# Editing a minibinder against an N-acetyltransferase family protein

The target is an N-acetyltransferase family protein, possibly a single domain of it. Its site spans several strands and the neighbouring helices and loops, mixing exposed backbone with hydrophobic and charged side chains.

Target sequence: MTQGSVFIAENNGVVVGFANGGRERSGKYKSFDGELYSIYLLDEYQGMGFGKQLFMAVVEELKRLQFNSFLVLVLKDNQARSFYESMGARHVDSIEVDIAGKKLTELVYGWEHINGHI

Starting 94-residue binder: QIIIKKLPADKKTQNRIFYQIISNTKNKKFEKVKEFLKEFKKLRKENDIEEMRKLLKENIDDLLDYFYKNGSGSIKYLFVSADEPPIILEAISV

Co-folded model of the target and the binder:
Amino acid sequence: MTQGSVFIAENNGVVVGFANGGRERSGKYKSFDGELYSIYLLDEYQGMGFGKQLFMAVVEELKRLQFNSFLVLVLKDNQARSFYESMGARHVDSIEVDIAGKKLTELVYGWEHINGHI
Amino acid sequence: QIIIKKLPADKKTQNRIFYQIISNTKNKKFEKVKEFLKEFKKLRKENDIEEMRKLLKENIDDLLDYFYKNGSGSIKYLFVSADEPPIILEAISV
Repeated sequence: MTQGSVFIAENNGVVVGFANGGRERSGKYKSFDGELYSIYLLDEYQGMGFGKQLFMAVVEELKRLQFNSFLVLVLKDNQARSFYESMGARHVDSIEVDIAGKKLTELVYGWEHINGHI
Repeated sequence: QIIIKKLPADKKTQNRIFYQIISNTKNKKFEKVKEFLKEFKKLRKENDIEEMRKLLKENIDDLLDYFYKNGSGSIKYLFVSADEPPIILEAISV
């Protein structure tokens, strides 16, 4: 991603998580400047606050890029939905996608004001 | 001890990190995902587009299971290997 940064979580030199973000990529959501592209954290390291640390690192980068709003796409069946809701996200849209012949629903969650409730 | 670090956003660095994360899982339930990525990378080097599509279709349920447990974000970019627009974009739809 030429418009954003990558943040990694390392445990004693071993990469166990990452997150990245930048400018909103689709152009469909005029109210949202930025996007959380991906967040990964190995399941054996979850429940310790590290996911929130990766998330907040991306939020600070979006602020540095002068963005005031951002969104994330998350599959309907992904439990990460509750994490985004706990961080103050609002449901914005639903998108049908076809991935390798499998029909899935992506949800769009958004933060309209980064400096508000994050 | 876990430390958060900022890295450059270039495609080569992002691809390296992505493969490192998956390689470092200790959960044996996800060994199929590791083997998928190894074979997918091999097929990419061989430019074997039809086998890449077949391999993705054969493994999509295991990949989604891994993603639901360990990750989130746009499905279009979850399985990105940098600079594979035709196959990866087609597989994850843009």

Every structure and binding outcome here was computed, and none was measured. A script chose the edits and applied them to the template, meaning the best design so far.

## Trial 1: K5F and I60F

Binder K5, in the first strand, packed on target I8 and E10 and formed a salt bridge with E10. Binder I60, in helix 3, lay against target A100 and K102.

Relative to the template, predicted affinity was neither raised nor lowered. F5 lost the salt bridge but kept its backbone hydrogen bonding to target I8, while F60 additionally reached target I99 and L104. A loss and a gain may have cancelled, or both may have been minor.

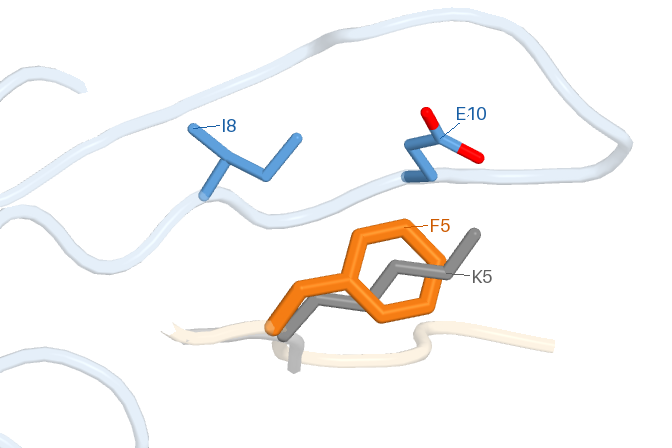
K5F beside target I8 and E10, with the old side chain gray, the new one orange and target residues blue. Throughout, dashed lines are the polar contacts of just the one model drawn; a bond that most other predictions lack is treated as absent in the text.

## Trial 2: I2K and Y68K

Binder I2 nestled among target A9, E10, N11, Y45 and F50. Binder Y68, in helix 3, rested on target L75, D77 and N78.

Under these edits, modelled affinity did not move. K2 retained target F50 and hydrogen-bonded to the M48 backbone, while K68 stayed on target L75 and formed a salt bridge with D77. Lysine's long hydrocarbon stem probably preserved some packing.

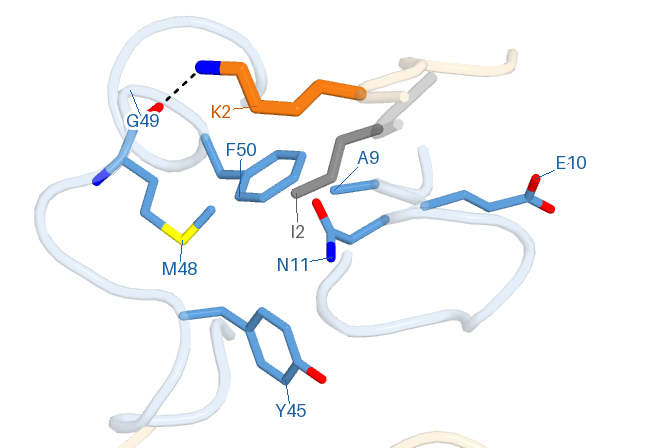
I2K near target N11, Y45, M48 and F50.

## Trial 3: L78F

Binder L78, in helix 4, leaned on target Y40.

The variant was predicted to bind about as tightly as the template. F78 met the same tyrosine and found no new partner, so the larger ring apparently added little.

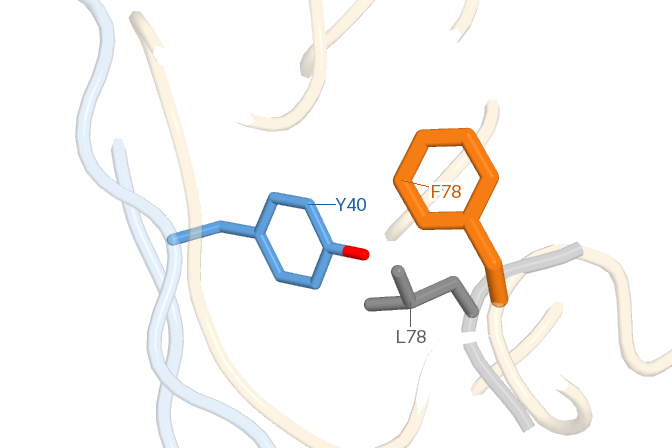
L78F beside target Y40.

## Trial 4: L64S and G71M

Binder L64, in helix 3, packed on target L104. In the following loop, the backbone of binder G71 hydrogen-bonded to target N78.

Compared with the template, predicted affinity was lowered. S64 only grazed target K102. M71 kept the hydrogen bond and reached target Y40, but binder F67 lost that residue. Lost hydrophobic packing or a crowded loop could each be responsible.

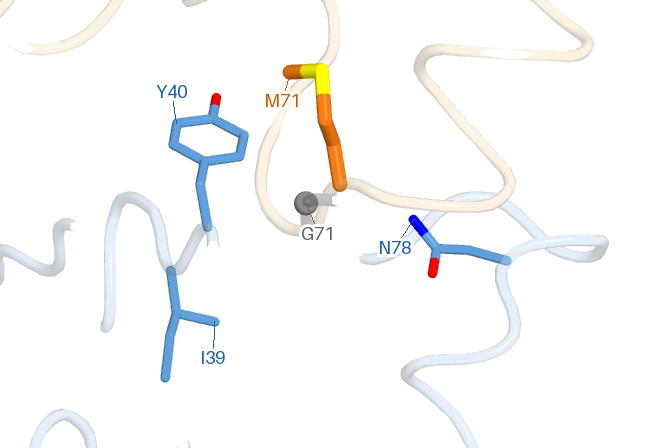
G71M near target I39, Y40 and N78.

## Trial 5: K5V and A91V

Binder K5 made the salt bridge to target E10, whereas binder A91, in helix 5, had no lasting target contact.

With these edits, computed affinity held steady. V5 kept its backbone pairing and packing with target I8, and V91 remained unengaged. Together with trial 1, this suggested that the salt bridge was dispensable.

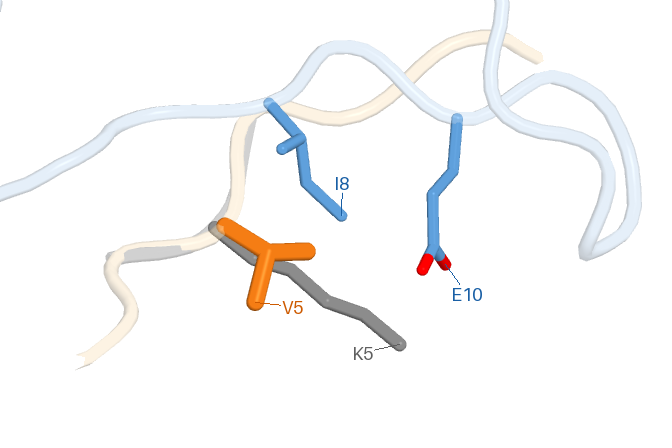
K5V beside target I8 and E10.

## Trial 6: I3V and I21L

Binder I3 paired through its backbone with target E10. Binder I21, in helix 1, sat on target V15, G17, F18 and L42.

The prediction was for tighter binding, and the variant became the template. V3 kept the pairing, while L21 exchanged target F18 for V16 and Y40. Leucine branches farther from the backbone than isoleucine and may have fitted this patch better, although the trial did not separate the edits.

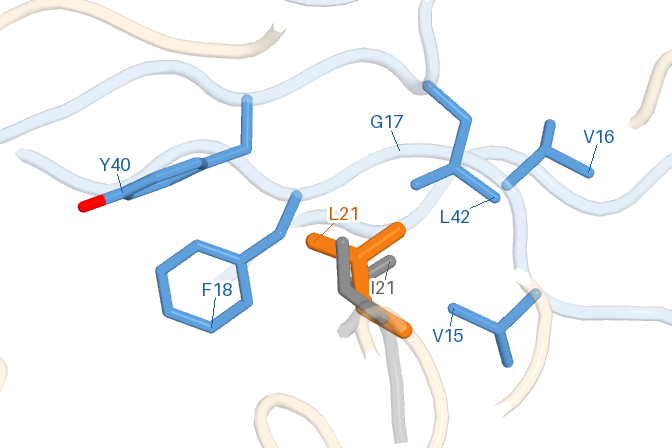
I21L among target V15, V16, G17, F18, Y40 and L42.

## Trial 7: Q1G and G73I

Binder Q1 hydrogen-bonded through its backbone to target N11 and N12. Binder G73, in the loop before helix 4, brushed several target residues, including Y37, S38 and L73.

Against the new template, predicted affinity was reduced. G1 made only glancing contact. I73 packed on target Y40, but the binder shifted, and its F18 and F67 both lost that tyrosine. The added bulk may have displaced them.

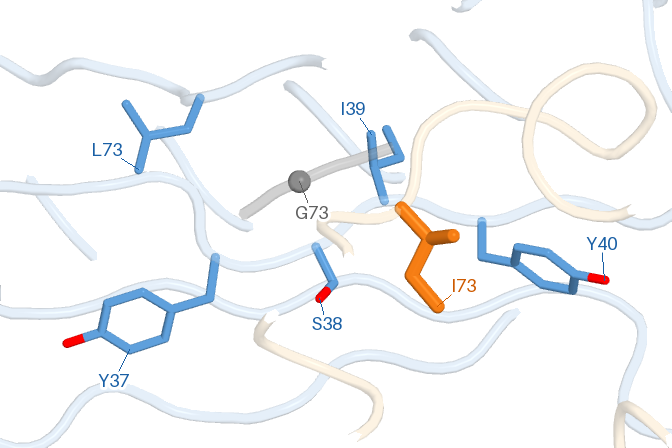
G73I near target Y37, S38, Y40 and L73.

## Trial 8: Q1G

This trial changed only binder Q1, whose backbone bonded to target N11 and N12.

Under Q1G, modelled affinity stayed level. G1 still hydrogen-bonded to target N12, so the glutamine side chain seemed unnecessary. That pointed to G73I as the likely problem in trial 7.

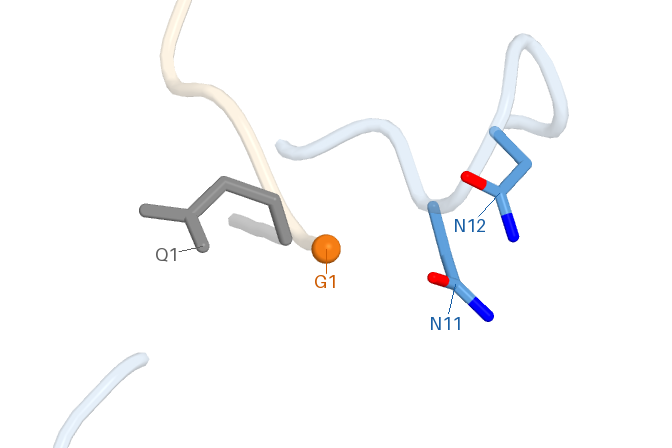
Q1G beside target N11 and N12.

## Trial 9: T25Y and F67G

Binder T25, in a loop, lightly touched target L42 and E44. Binder F67, in helix 3, packed on target Y40 and L75.

The variant was predicted to bind far more loosely than the template. Y25 spread over target L42, D43 and E44 and hydrogen-bonded to D43, but G67 merely skimmed target N78. Glycine removes packing and tends to destabilize helices, making it the likelier cause, though neither edit was tested alone.

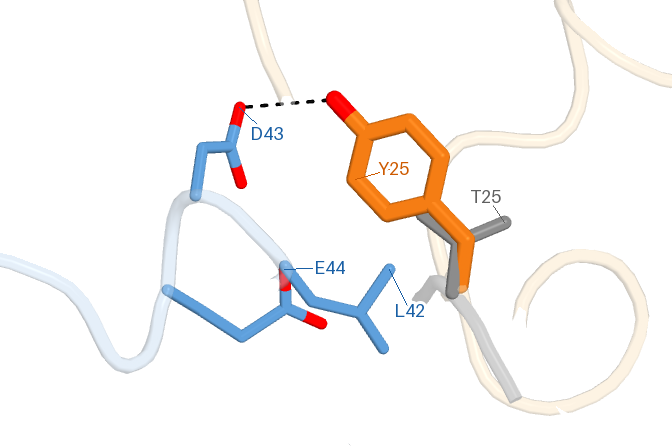
T25Y near target L42, D43 and E44.

## Trial 10: F67M and K76F

Binder F67 lay against target Y40 and L75, while binder K76, in helix 4, scarcely reached target E106.

Predicted affinity was raised, and both edits entered the template. M67 kept the same partners, and F76 gained hydrophobic contact with target I99. The backbones of binder Y68 and G73 acquired hydrogen bonds to target Q79 and Y40, respectively, although binder S74 and I75 lost contacts. Flexible methionine, the new ring or both may have helped this region settle.

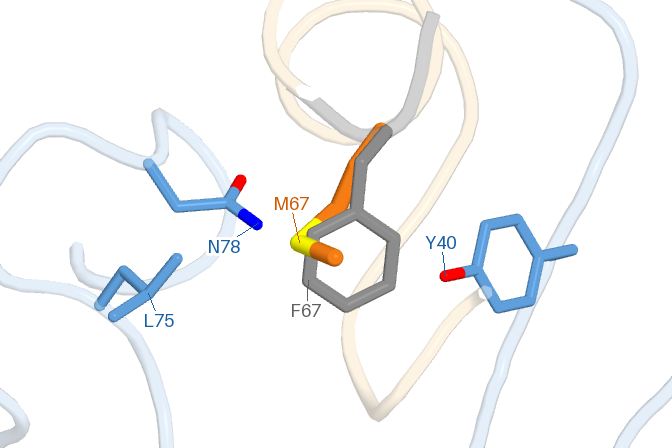
F67M near target Y40, L75 and N78.

## Trial 11: G73I

The backbone of binder G73 now hydrogen-bonded to target Y40.

Under G73I alone, computed affinity moved sharply downward. I73 lost that bond and only grazed target L75 and N78, while binder N27 and K69 lost packing on target D43. The loop probably needed glycine's small size or backbone freedom, consistent with trial 7.

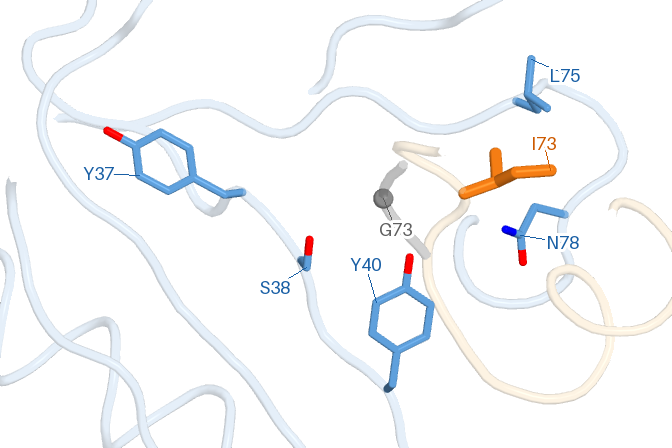
G73I near target S38, Y40, L75 and N78.

## Trial 12: M67F

Binder M67, which rested on target Y40 and L75, was returned to phenylalanine.

Binding was predicted to be looser than the template's. F67 touched the same residues, but binder Y66 lost target Y40 and binder Y68 lost its bond to target Q79. Methionine was thus favored with F76 present, perhaps because a rigid ring left its neighbours less room to adjust.

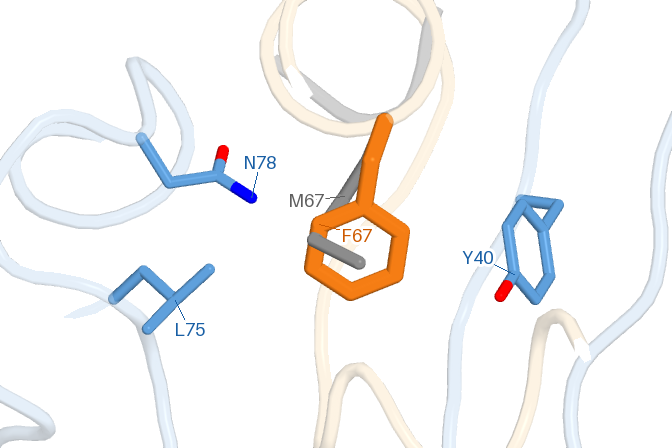
M67F near target Y40, L75 and N78.

## Trial 13: L21A and I60M

Binder L21 covered target V15, V16, G17, Y40 and L42. Binder I60 packed on target A100 and K102.

Relative to the template, predicted affinity was lowered. A21 touched only target F18, and M60 traded target K102 for I99. Uncovering the hydrophobic patch at binder position 21 was the more plausible cause, but I60M could have contributed.

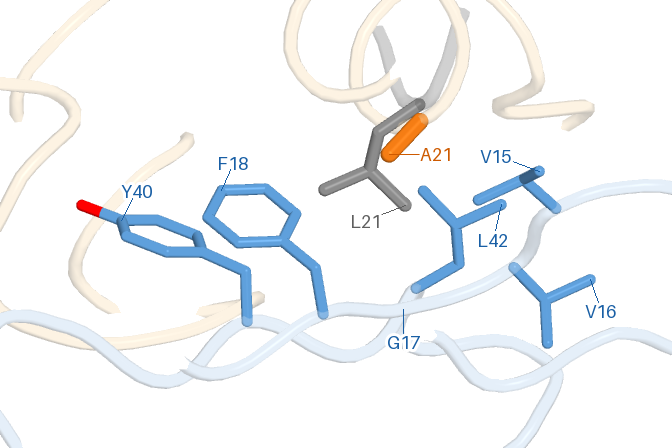
L21A among target V15, V16, G17, F18, Y40 and L42.

## Trial 14: V3I

Binder V3, paired through its backbone with target E10, was returned to isoleucine.

With this reversal, modelled affinity did not move. I3 made the same pairing, as expected of another residue suited to strands. This suggested that I21L had supplied the gain in trial 6.

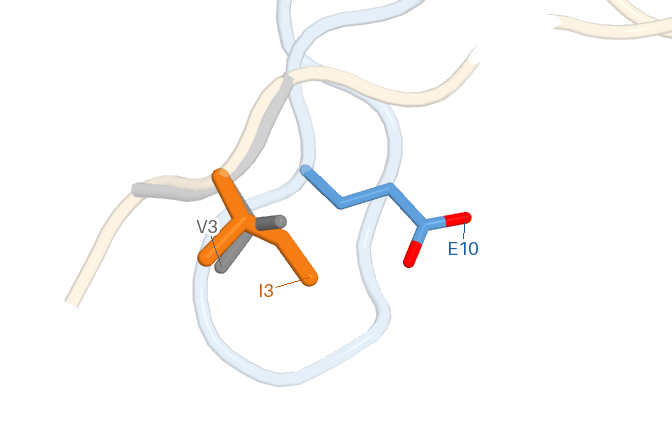
V3I beside target E10.

## Trial 15: Y68S

Binder Y68 packed on target L75, D77 and N78, and its backbone bonded to target Q79.

The variant was predicted to be a looser binder than the template. S68 retained only target N78. Serine was probably too short to cover target L75, which both tyrosine and the lysine of trial 2 had reached.

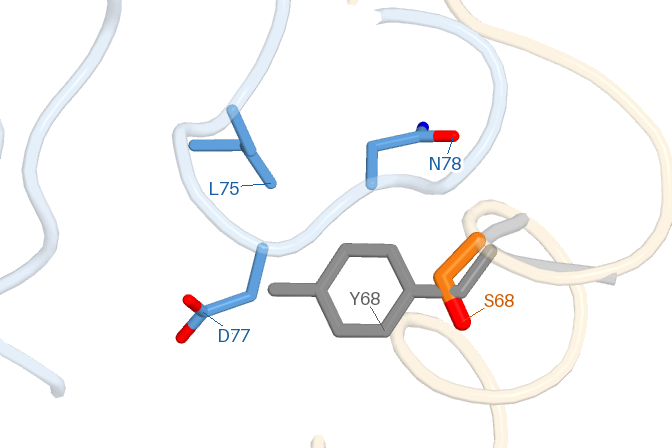
Y68S near target L75, D77 and N78.

## Trial 16: M67Q and Y68D

Binder M67 and Y68 both contacted target L75, with M67 also on target Y40 and Y68 on D77, N78 and Q79.

Against the template, predicted affinity was reduced. Q67 packed on and hydrogen-bonded to target Y40, and D68 did likewise with target Q79, but neither held L75. The polar contacts apparently failed to replace hydrophobic packing, and target D77 may also have repelled the aspartate.

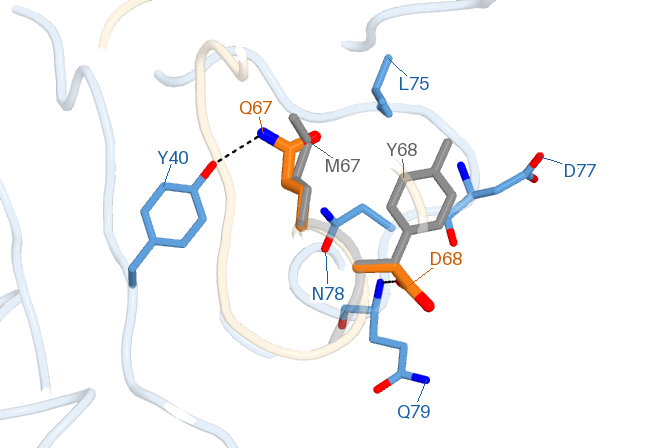
M67Q and Y68D near target Y40, L75, D77, N78 and Q79.

## Trial 17: R44S and M67F

Binder R44, in helix 2, had no persistent target contact. Binder M67 lay on target Y40 and L75.

Under this pair, computed affinity moved downward. S44 stayed unengaged, F67 kept only target Y40, and binder G73 lost its bond to that tyrosine. Given trial 12, M67F was probably enough to explain the decline.

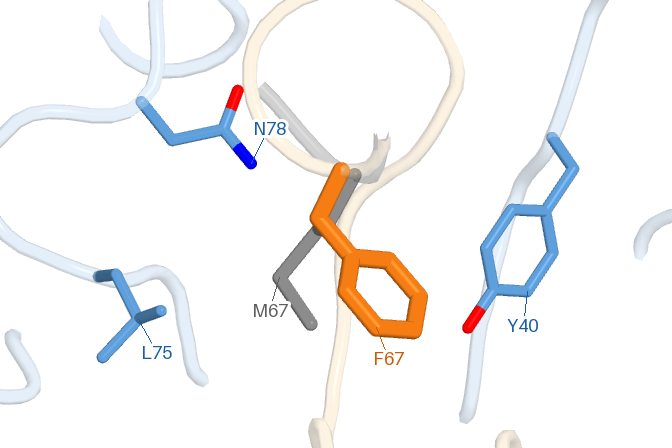
M67F near target Y40, L75 and N78.

## Trial 18: L78F

In the current template, binder L78 no longer made steady contact with the target.

The prediction was for tighter binding, and the edit joined the template. F78 packed on target F18, a different partner from the Y40 it had met in trial 3. The intervening edits may have positioned helix 4 so that these aromatic rings could meet, which shows why a neutral edit can be worth revisiting.

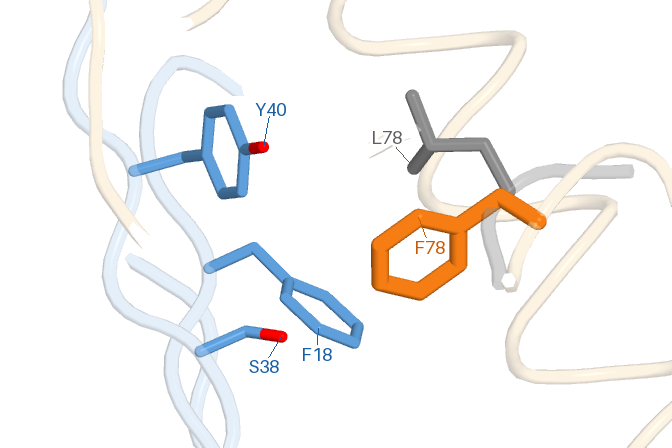
L78F near target F18, S38 and Y40.

## Trial 19: I17V and Q20D

In helix 1, binder I17 packed on target I8 and F18, while binder Q20 just brushed target V15.

Relative to the template, predicted affinity was neither raised nor lowered. V17 kept target F18 but lost I8, and D20 made no lasting contact. The lost contacts were presumably minor, and the template stood.

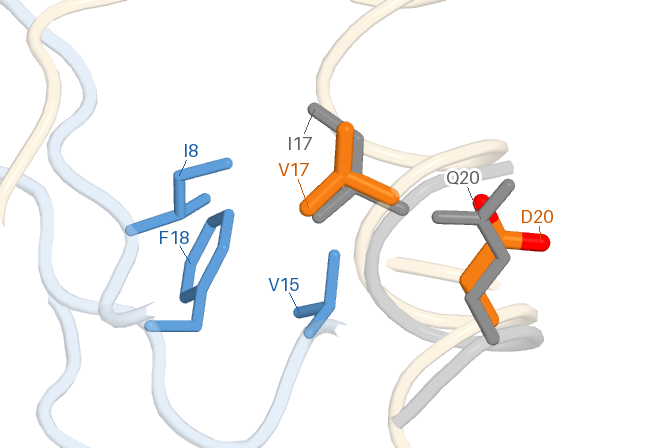
I17V and Q20D near target I8, V15 and F18.

## The final design

The overall best came from trial 18 and carried I3V, I21L, F67M, K76F and L78F. It was predicted to bind far better than the starting design, with a confidently modelled interface.

Final sequence: QIVIKKLPADKKTQNRIFYQLISNTKNKKFEKVKEFLKEFKKLRKENDIEEMRKLLKENIDDLLDYMYKNGSGSIFYFFVSADEPPIILEAISV

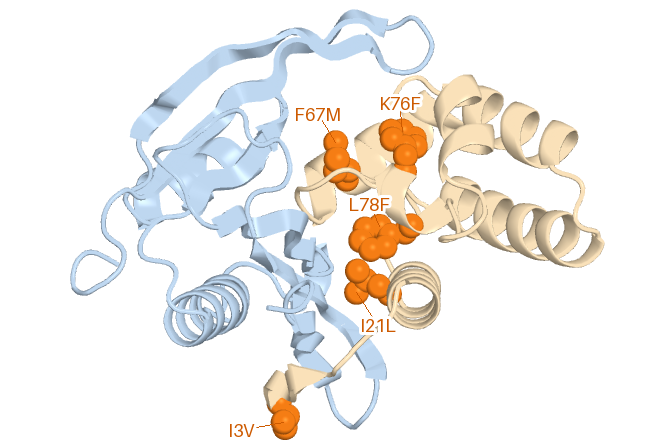
The final complex, with the target pale blue, the binder pale orange and side chains that differ from the start as orange spheres.

## What this target wants from a binder

The predictions favor a first strand that pairs its backbone with target V6, I8 and E10, with binder I4 packed near target F7 and L54. Binder positions 1, 3 and 5 tolerated the side chains tried.

Hydrophobic fit around target Y40 and L75 appeared most important. The models favor leucine at binder position 21, methionine at 67 and a side chain at 68 long enough to reach target L75. Phenylalanine at binder position 78 helped once it could meet target F18. Phenylalanine at 76 covered target I99, although its own contribution was never isolated.

The binder's N70 to G73 segment supplied backbone hydrogen bonds to target I39, Y40, L41 and N78, and the predictions favor keeping its glycines, especially G73. They argue against bulk in that loop, against shrinking binder positions 21, 64, 67 or 68, and against trading the packing on target L75 for polar contacts, though several of these warnings rest on paired edits.